Biochemist: What are we starting from, and how does it sit? I have a thioredoxin-dependent peroxiredoxin from leotiomyceta as the target and a nanobody as the binder.

Target: MLPKRSPRSEAGVVLFTYPKASTPGCTTQVCLFRDSYEPLTATGLAIHGLSADSTKANTTFKEKKELPYPLLCDPQRTLIGAIGLKKAPSGTQRGVFVVNKEGKILAAEPGGPAATVEVVKKLVEELSKGEAEGAKE

Starting nanobody: EVQLQESGGGLVQAGGSLRLSCAASGRTFSTYLMGWFRQAPGKEREFVAEIYPGVDYSYYADSVKGRFTISRDNAKNTVYLQMNSLKPEDTAVYYCAATDLAGPYRFYWGQGTQVTVSS

The predicted pose of the binder on its target:
Amino acid sequence: MLPKRSPRSEAGVVLFTYPKASTPGCTTQVCLFRDSYEPLTATGLAIHGLSADSTKANTTFKEKKELPYPLLCDPQRTLIGAIGLKKAPSGTQRGVFVVNKEGKILAAEPGGPAATVEVVKKLVEELSKGEAEGAKE
Amino acid sequence: EVQLQESGGGLVQAGGSLRLSCAASGRTFSTYLMGWFRQAPGKEREFVAEIYPGVDYSYYADSVKGRFTISRDNAKNTVYLQMNSLKPEDTAVYYCAATDLAGPYRFYWGQGTQVTVSS
Repeated sequence: MLPKRSPRSEAGVVLFTYPKASTPGCTTQVCLFRDSYEPLTATGLAIHGLSADSTKANTTFKEKKELPYPLLCDPQRTLIGAIGLKKAPSGTQRGVFVVNKEGKILAAEPGGPAATVEVVKKLVEELSKGEAEGAKE
Repeated sequence: EVQLQESGGGLVQAGGSLRLSCAASGRTFSTYLMGWFRQAPGKEREFVAEIYPGVDYSYYADSVKGRFTISRDNAKNTVYLQMNSLKPEDTAVYYCAATDLAGPYRFYWGQGTQVTVSS
């Protein structure tokens, strides 16, 4: 009956980026993350969307699509630029960035709507395997 | 040369409050992920809180949610930790940390400031 491992030891933050709220590709992406939300957060990863949209636009987007996770507003693209997903000369590259609580970057890559979700799914599978192996100790 | 210097620690009664500061020098950290960690005697260093650049987002350890607030002032190149409703379990050395999300992975640490919460 003893717990073998805490999911929090693998906890971290997922930031997926999208060019513009309420457009078709971005809608596909946020709904894929929504529809996979439970398994994607099973290891304690905190999922966030990230775009340069206004607070109003992202709030409307989150409410209309009933998203269970926040949409962060980065109108100056400060965070988007810091994680390498800024587009030249202007704009936001669709992608995904994952960092754990120890500050280690687990993923940082551009991709289409489904690809960004698949990156996180693979990380969760890897974290779950380590979690199960640690439980045997 | 990059340096982080914590201040504001001290002795406080349970239920009290303290505000920690972390001043950065040598460069501007406005695009860095900034955070606080703590280490109690005989325990491993543990995550407390972090604040992301450019967005209104902070992330907290469950043990401090609702009691602690992290904030930053980019003009002063300083990050803060407001600690309310302090408990004896919060007694630890508190460390400021910074990491560059865009560049090579680097983690900068302060020297730490002692917080002691008496029952």

Structural biologist: Numbering each chain sequentially, the nanobody's CDR2 residues Y52, P53, V55, Y57 and Y59 cover a patch including target V13, H48, L72 and L79. In CDR3, L101 rests against target A82, I83 and F97, while Y105 and F107 meet the target loop around G103. All structures and effects here come from a prediction model rather than measurement, so real binding may differ.

Biochemist: What does Y57L/L101V do?

Structural biologist: It is predicted to destabilize the complex severely. In the parent, our best design so far, Y57 hydrogen-bonds to target H48 and L101 occupies a hydrophobic patch. The mutant loses that hydroxyl and shortens both side chains, but it cannot be placed reliably, and neither mutation can be blamed alone.

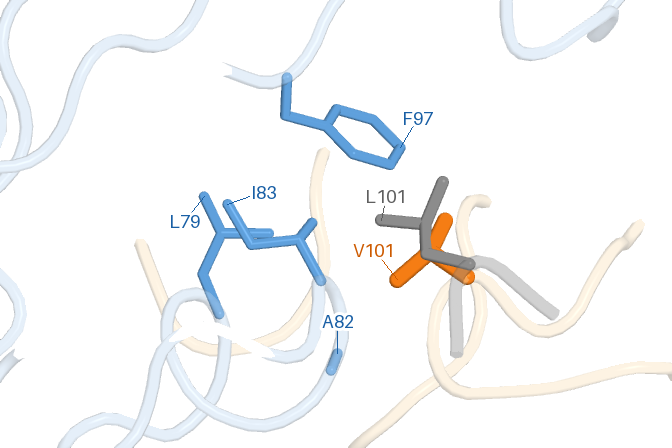
L101V overlaid on the parent's pose near target L79, A82, I83 and F97, with the old side chain gray, the new one orange and target residues blue. In every panel, a dashed line is a polar contact in that particular model; the discussion ignores those that don't recur across predictions.

Biochemist: And Y105K?

Structural biologist: That is predicted to improve binding, and it becomes the parent. The tyrosine hydrogen-bonds to the backbone of target E102 and touches G103 and K104. Lysine keeps only G103, and nanobody F107 loses its contact there. These losses don't explain the gain.

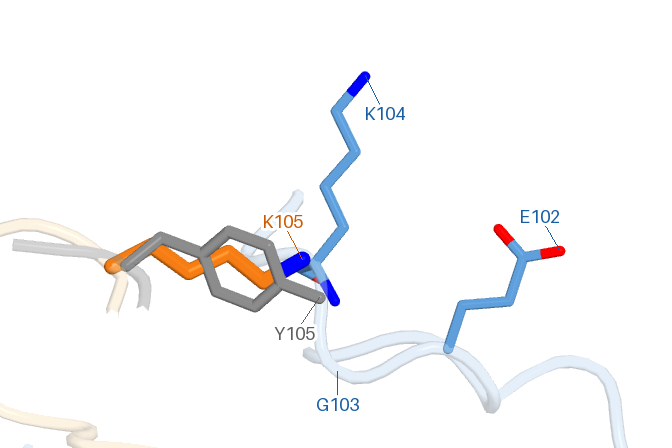
Y105K beside target E102, G103 and K104.

Biochemist: How does V55F/L101F fare?

Structural biologist: Affinity is expected to fall sharply. The parent's V55 fits against target L72, D74 and L79, and its L101 against I83 and F97. Phenylalanine may be too bulky for either site, though there is no dependable arrangement to inspect.

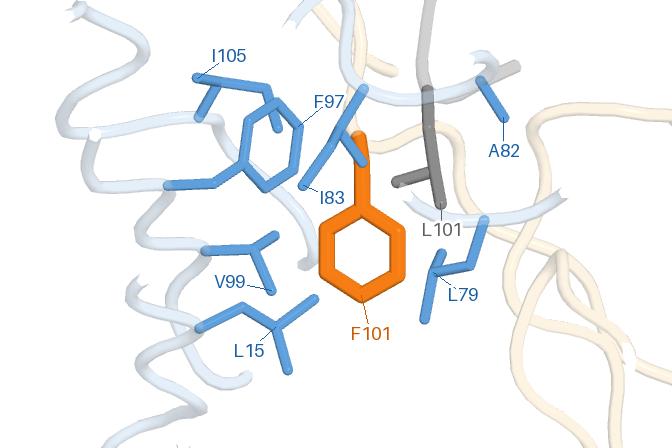
L101F among target L15, L79, A82, I83, F97, V99 and I105.

Biochemist: What about L101V alone?

Structural biologist: By itself it is predicted to impair binding greatly, leaving the nanobody's placement uncertain. Valine is still hydrophobic, but it is shorter and branches next to the backbone, so it probably cannot reach target I83 and F97 as leucine does.

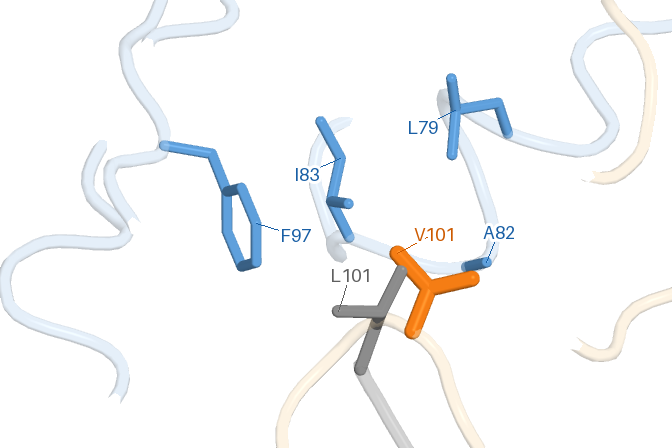
L101V with target L79, A82, I83 and F97.

Biochemist: What happens with Y57T?

Structural biologist: It is expected to reduce affinity. Tyrosine lies against target H48 and L72 and hydrogen-bonds to the histidine, whereas threonine only grazes L72. Its hydroxyl apparently cannot make up for the shorter reach.

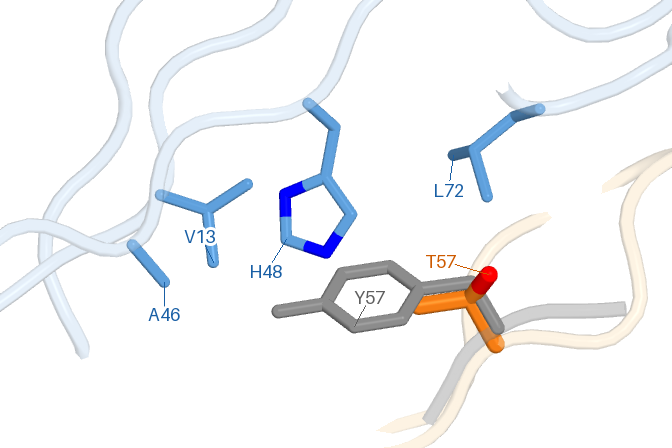
Y57T near target V13, A46, H48 and L72.

Biochemist: And Y32L/Y57L?

Structural biologist: This pair is predicted to stabilize the complex, and both mutations carry forward. L57 keeps the packing against target H48 and L72, and as the nanobody shifts, its Y59 takes over the hydrogen bond to H48. Nanobody T31 gains target A82 and Y52 gains target V99, while K105 leaves target G103. Position 32, in CDR1, has no consistent contact before or after, but it could act indirectly, so the credit stays shared.

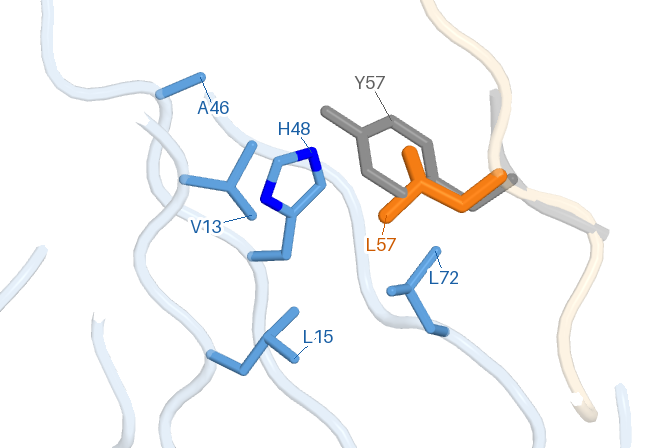
Y57L with target V13, L15, A46, H48 and L72.

Biochemist: Where does L57S take this parent?

Structural biologist: It is predicted to impair binding severely, with no trustworthy placement. Small, polar serine presumably cannot replace the nonpolar surface that leucine offers target H48 and L72.

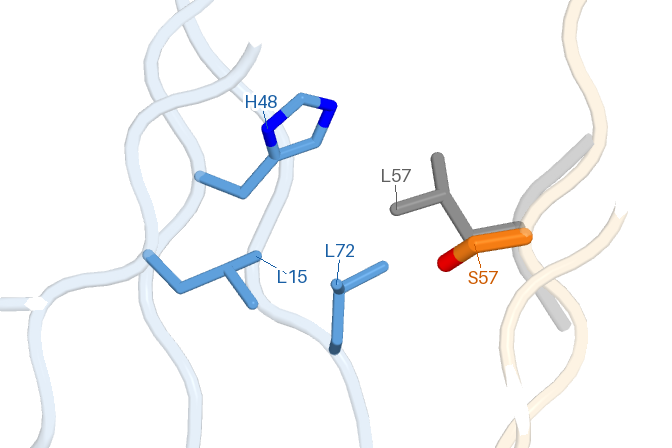
L57S overlaid on the parent's pose beside target L15, H48 and L72.

Biochemist: What about T31L, in CDR1?

Structural biologist: Reduced affinity is expected. Threonine sits against target A82, while leucine only brushes T78 and A82. The nanobody shifts, bringing F47 onto target S6 and K105 onto G103, but separating Y52 from target V99 and F107 from E102. The larger side chain may disturb how the whole binder sits.

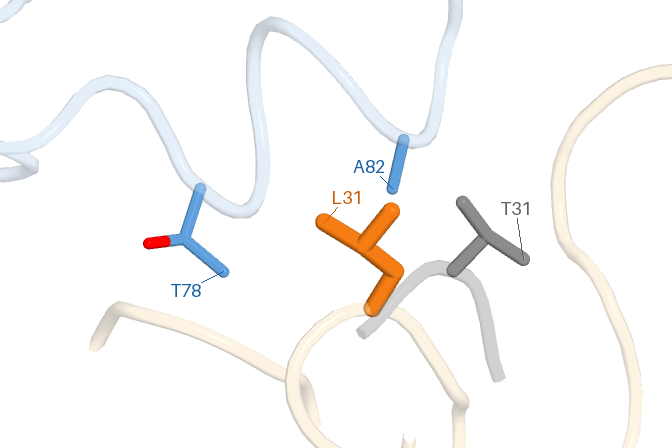
T31L near target T78 and A82.

Biochemist: And Y52N/V55I, in CDR2?

Structural biologist: Together they are predicted to destabilize the complex greatly. The parent's Y52 covers target V13, L79 and V99, with V55 alongside on L72, D74 and L79. Asparagine could leave hydrophobic surface uncovered, or isoleucine could crowd its site. The mutant's geometry is too uncertain to tell.

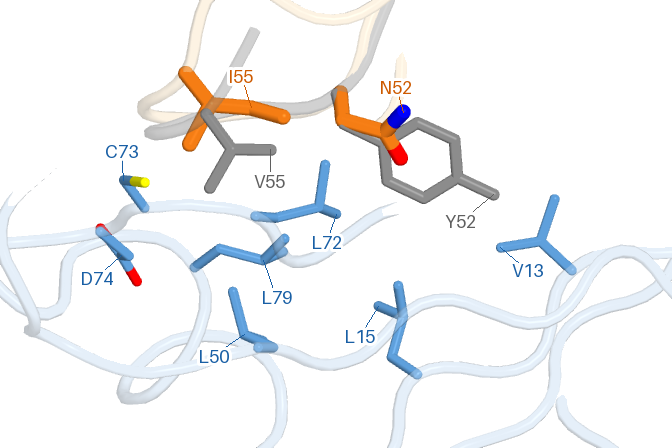
Y52N/V55I overlaid on the parent's pose with target V13, L15, L50, L72, C73, D74 and L79.

Biochemist: How about Y52I/Y59Q?

Structural biologist: A large loss of affinity is expected, and no clear binding mode emerges. Besides the Y52 ring, this removes Y59, which contacts target V13 and A46 and hydrogen-bonds to H48. Broad aromatic faces may suit this surface, though the two effects aren't separated.

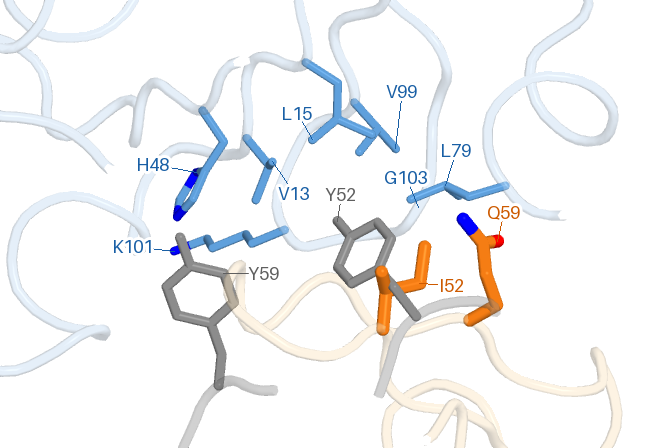
Y52I/Y59Q with target V13, L15, H48, L79, V99, K101 and G103.

Biochemist: What does P53V/L101T give?

Structural biologist: It is predicted to impair binding heavily, and its contacts can't be assigned. In the parent, P53 touches target L79, and L101 meets A82, I83 and F97. Threonine is short and branched like the valine tried at 101, and polar too. Losing proline may also loosen CDR2.

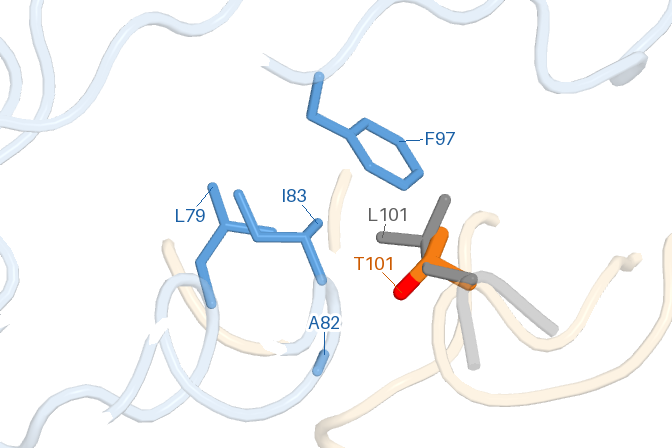
L101T overlaid on the parent's pose near target L79, A82, I83 and F97.

Biochemist: And T99N/R106Y, in CDR3?

Structural biologist: This mutant is expected to enhance affinity substantially and becomes the parent. Where T99 simply touches target G103, N99 hydrogen-bonds to its backbone, which glycine leaves accessible. R106 has no lasting contact, whereas Y106 lies along target E102, G103 and K104. The nanobody also shifts, and its T31 leaves target A82. Either mutation could drive the gain.

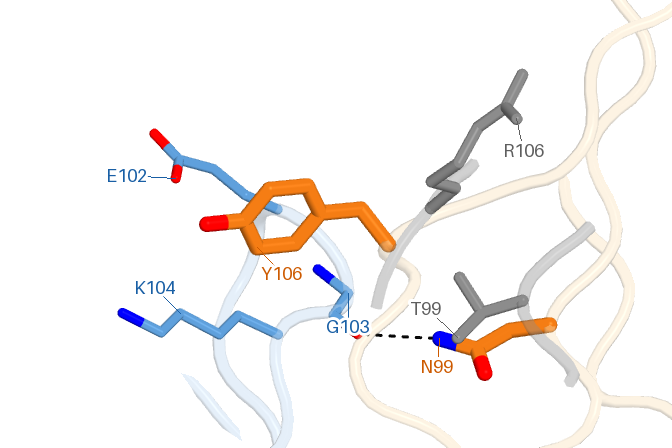
T99N/R106Y beside target E102, G103 and K104.

Biochemist: Then what does Y106G do?

Structural biologist: Predicted binding is essentially unchanged, so the parent stays. Glycine only skims target E102 and G103, which suggests the ring's contacts are dispensable. The preceding gain may owe more to N99, or to removing arginine.

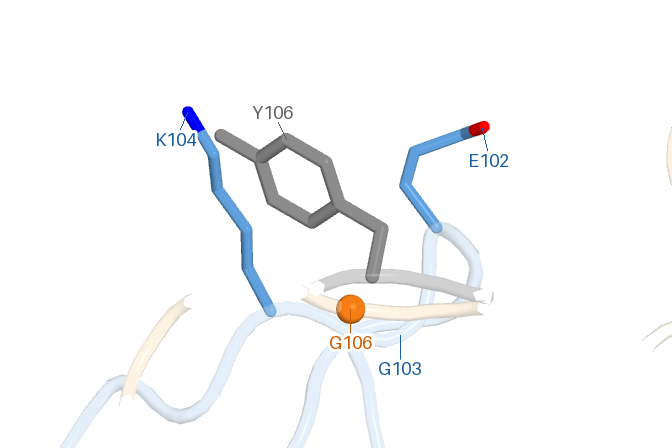
Y106G with target E102, G103 and K104.

Biochemist: And G54T/Y106I?

Structural biologist: Strong destabilization is predicted, without a reliable docking arrangement. Nanobody G54 lightly touches target C73, D74 and T78, so threonine might crowd them or strain the CDR2 turn. Isoleucine might also suit the target's G103 loop poorly, so the cause remains open.

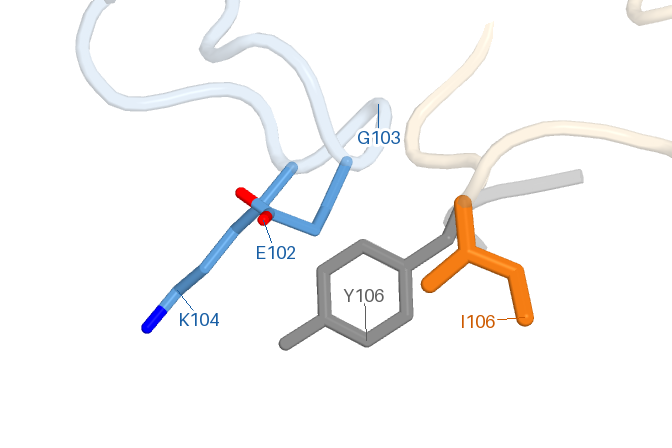
Y106I near target E102, G103 and K104.

Biochemist: What about Y106H?

Structural biologist: It is predicted to impair binding. Histidine loses tyrosine's hold on target E102, G103 and K104, although nanobody A102 gains a backbone hydrogen bond with target A82. Since glycine is tolerated here, lost packing alone doesn't explain the result.

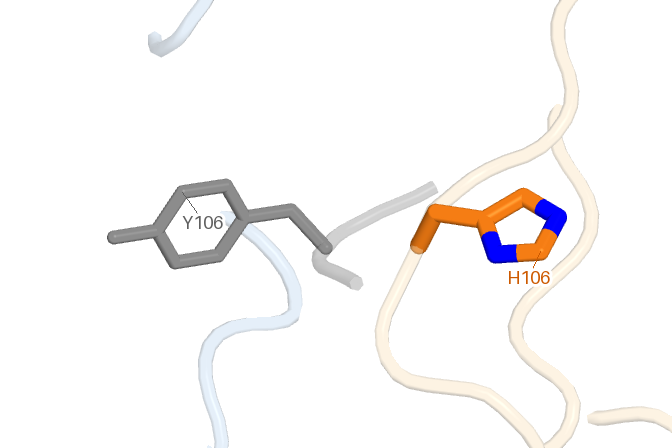
Y106H with the parent overlaid on the mutant's pose and no target residue near enough to draw.

Biochemist: And L57V?

Structural biologist: That is expected to reduce affinity sharply, leaving no convincing placement. As with threonine and serine, the side chain is probably too short to span target H48 and L72.

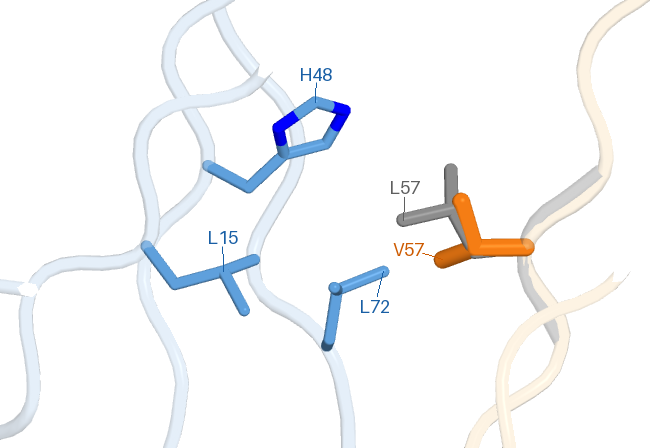
L57V overlaid on the parent's pose beside target L15, H48 and L72.

Biochemist: Which design comes out best overall?

Structural biologist: The one carrying Y32L/Y57L/T99N/Y105K/R106Y, which is predicted to bind far better than the start.

Final nanobody: EVQLQESGGGLVQAGGSLRLSCAASGRTFSTLLMGWFRQAPGKEREFVAEIYPGVDLSYYADSVKGRFTISRDNAKNTVYLQMNSLKPEDTAVYYCAANDLAGPKYFYWGQGTQVTVSS

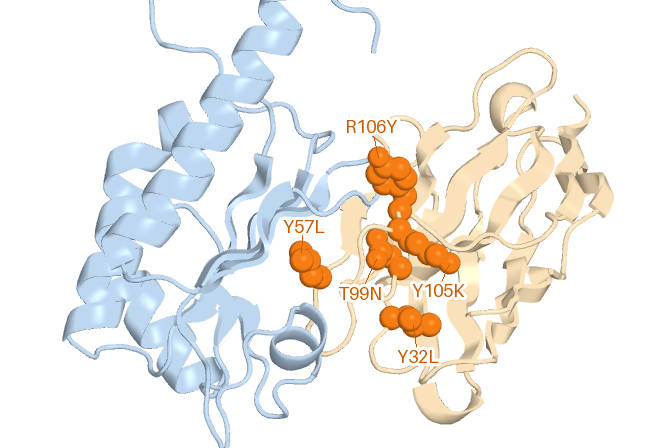
The final complex, with the target pale blue, the nanobody pale orange and side chains that differ from the start as orange spheres.

Biochemist: So what does this target want from a binder?

Structural biologist: The predictions favor closely fitted hydrophobic packing with well-placed hydrogen bonds. Single mutations make the clearest case for leucine at nanobody position 101, against target I83 and F97, and for a side chain at 57 long enough to span target H48 and L72, leucine in the best design. They also favor keeping nanobody Y52, P53, G54 and V55 around target L79 and D74, and Y59 bonded to H48, though that evidence comes from paired mutations.

At the target's G103 loop, the favored combination is a backbone hydrogen bond from nanobody N99 with tyrosine or glycine at 106, and lysine over tyrosine at 105. In the binder, the predictions argue against short side chains at 57 and 101, leucine at 31, histidine at 106 and, less certainly, extra bulk at 54, 55 or 101.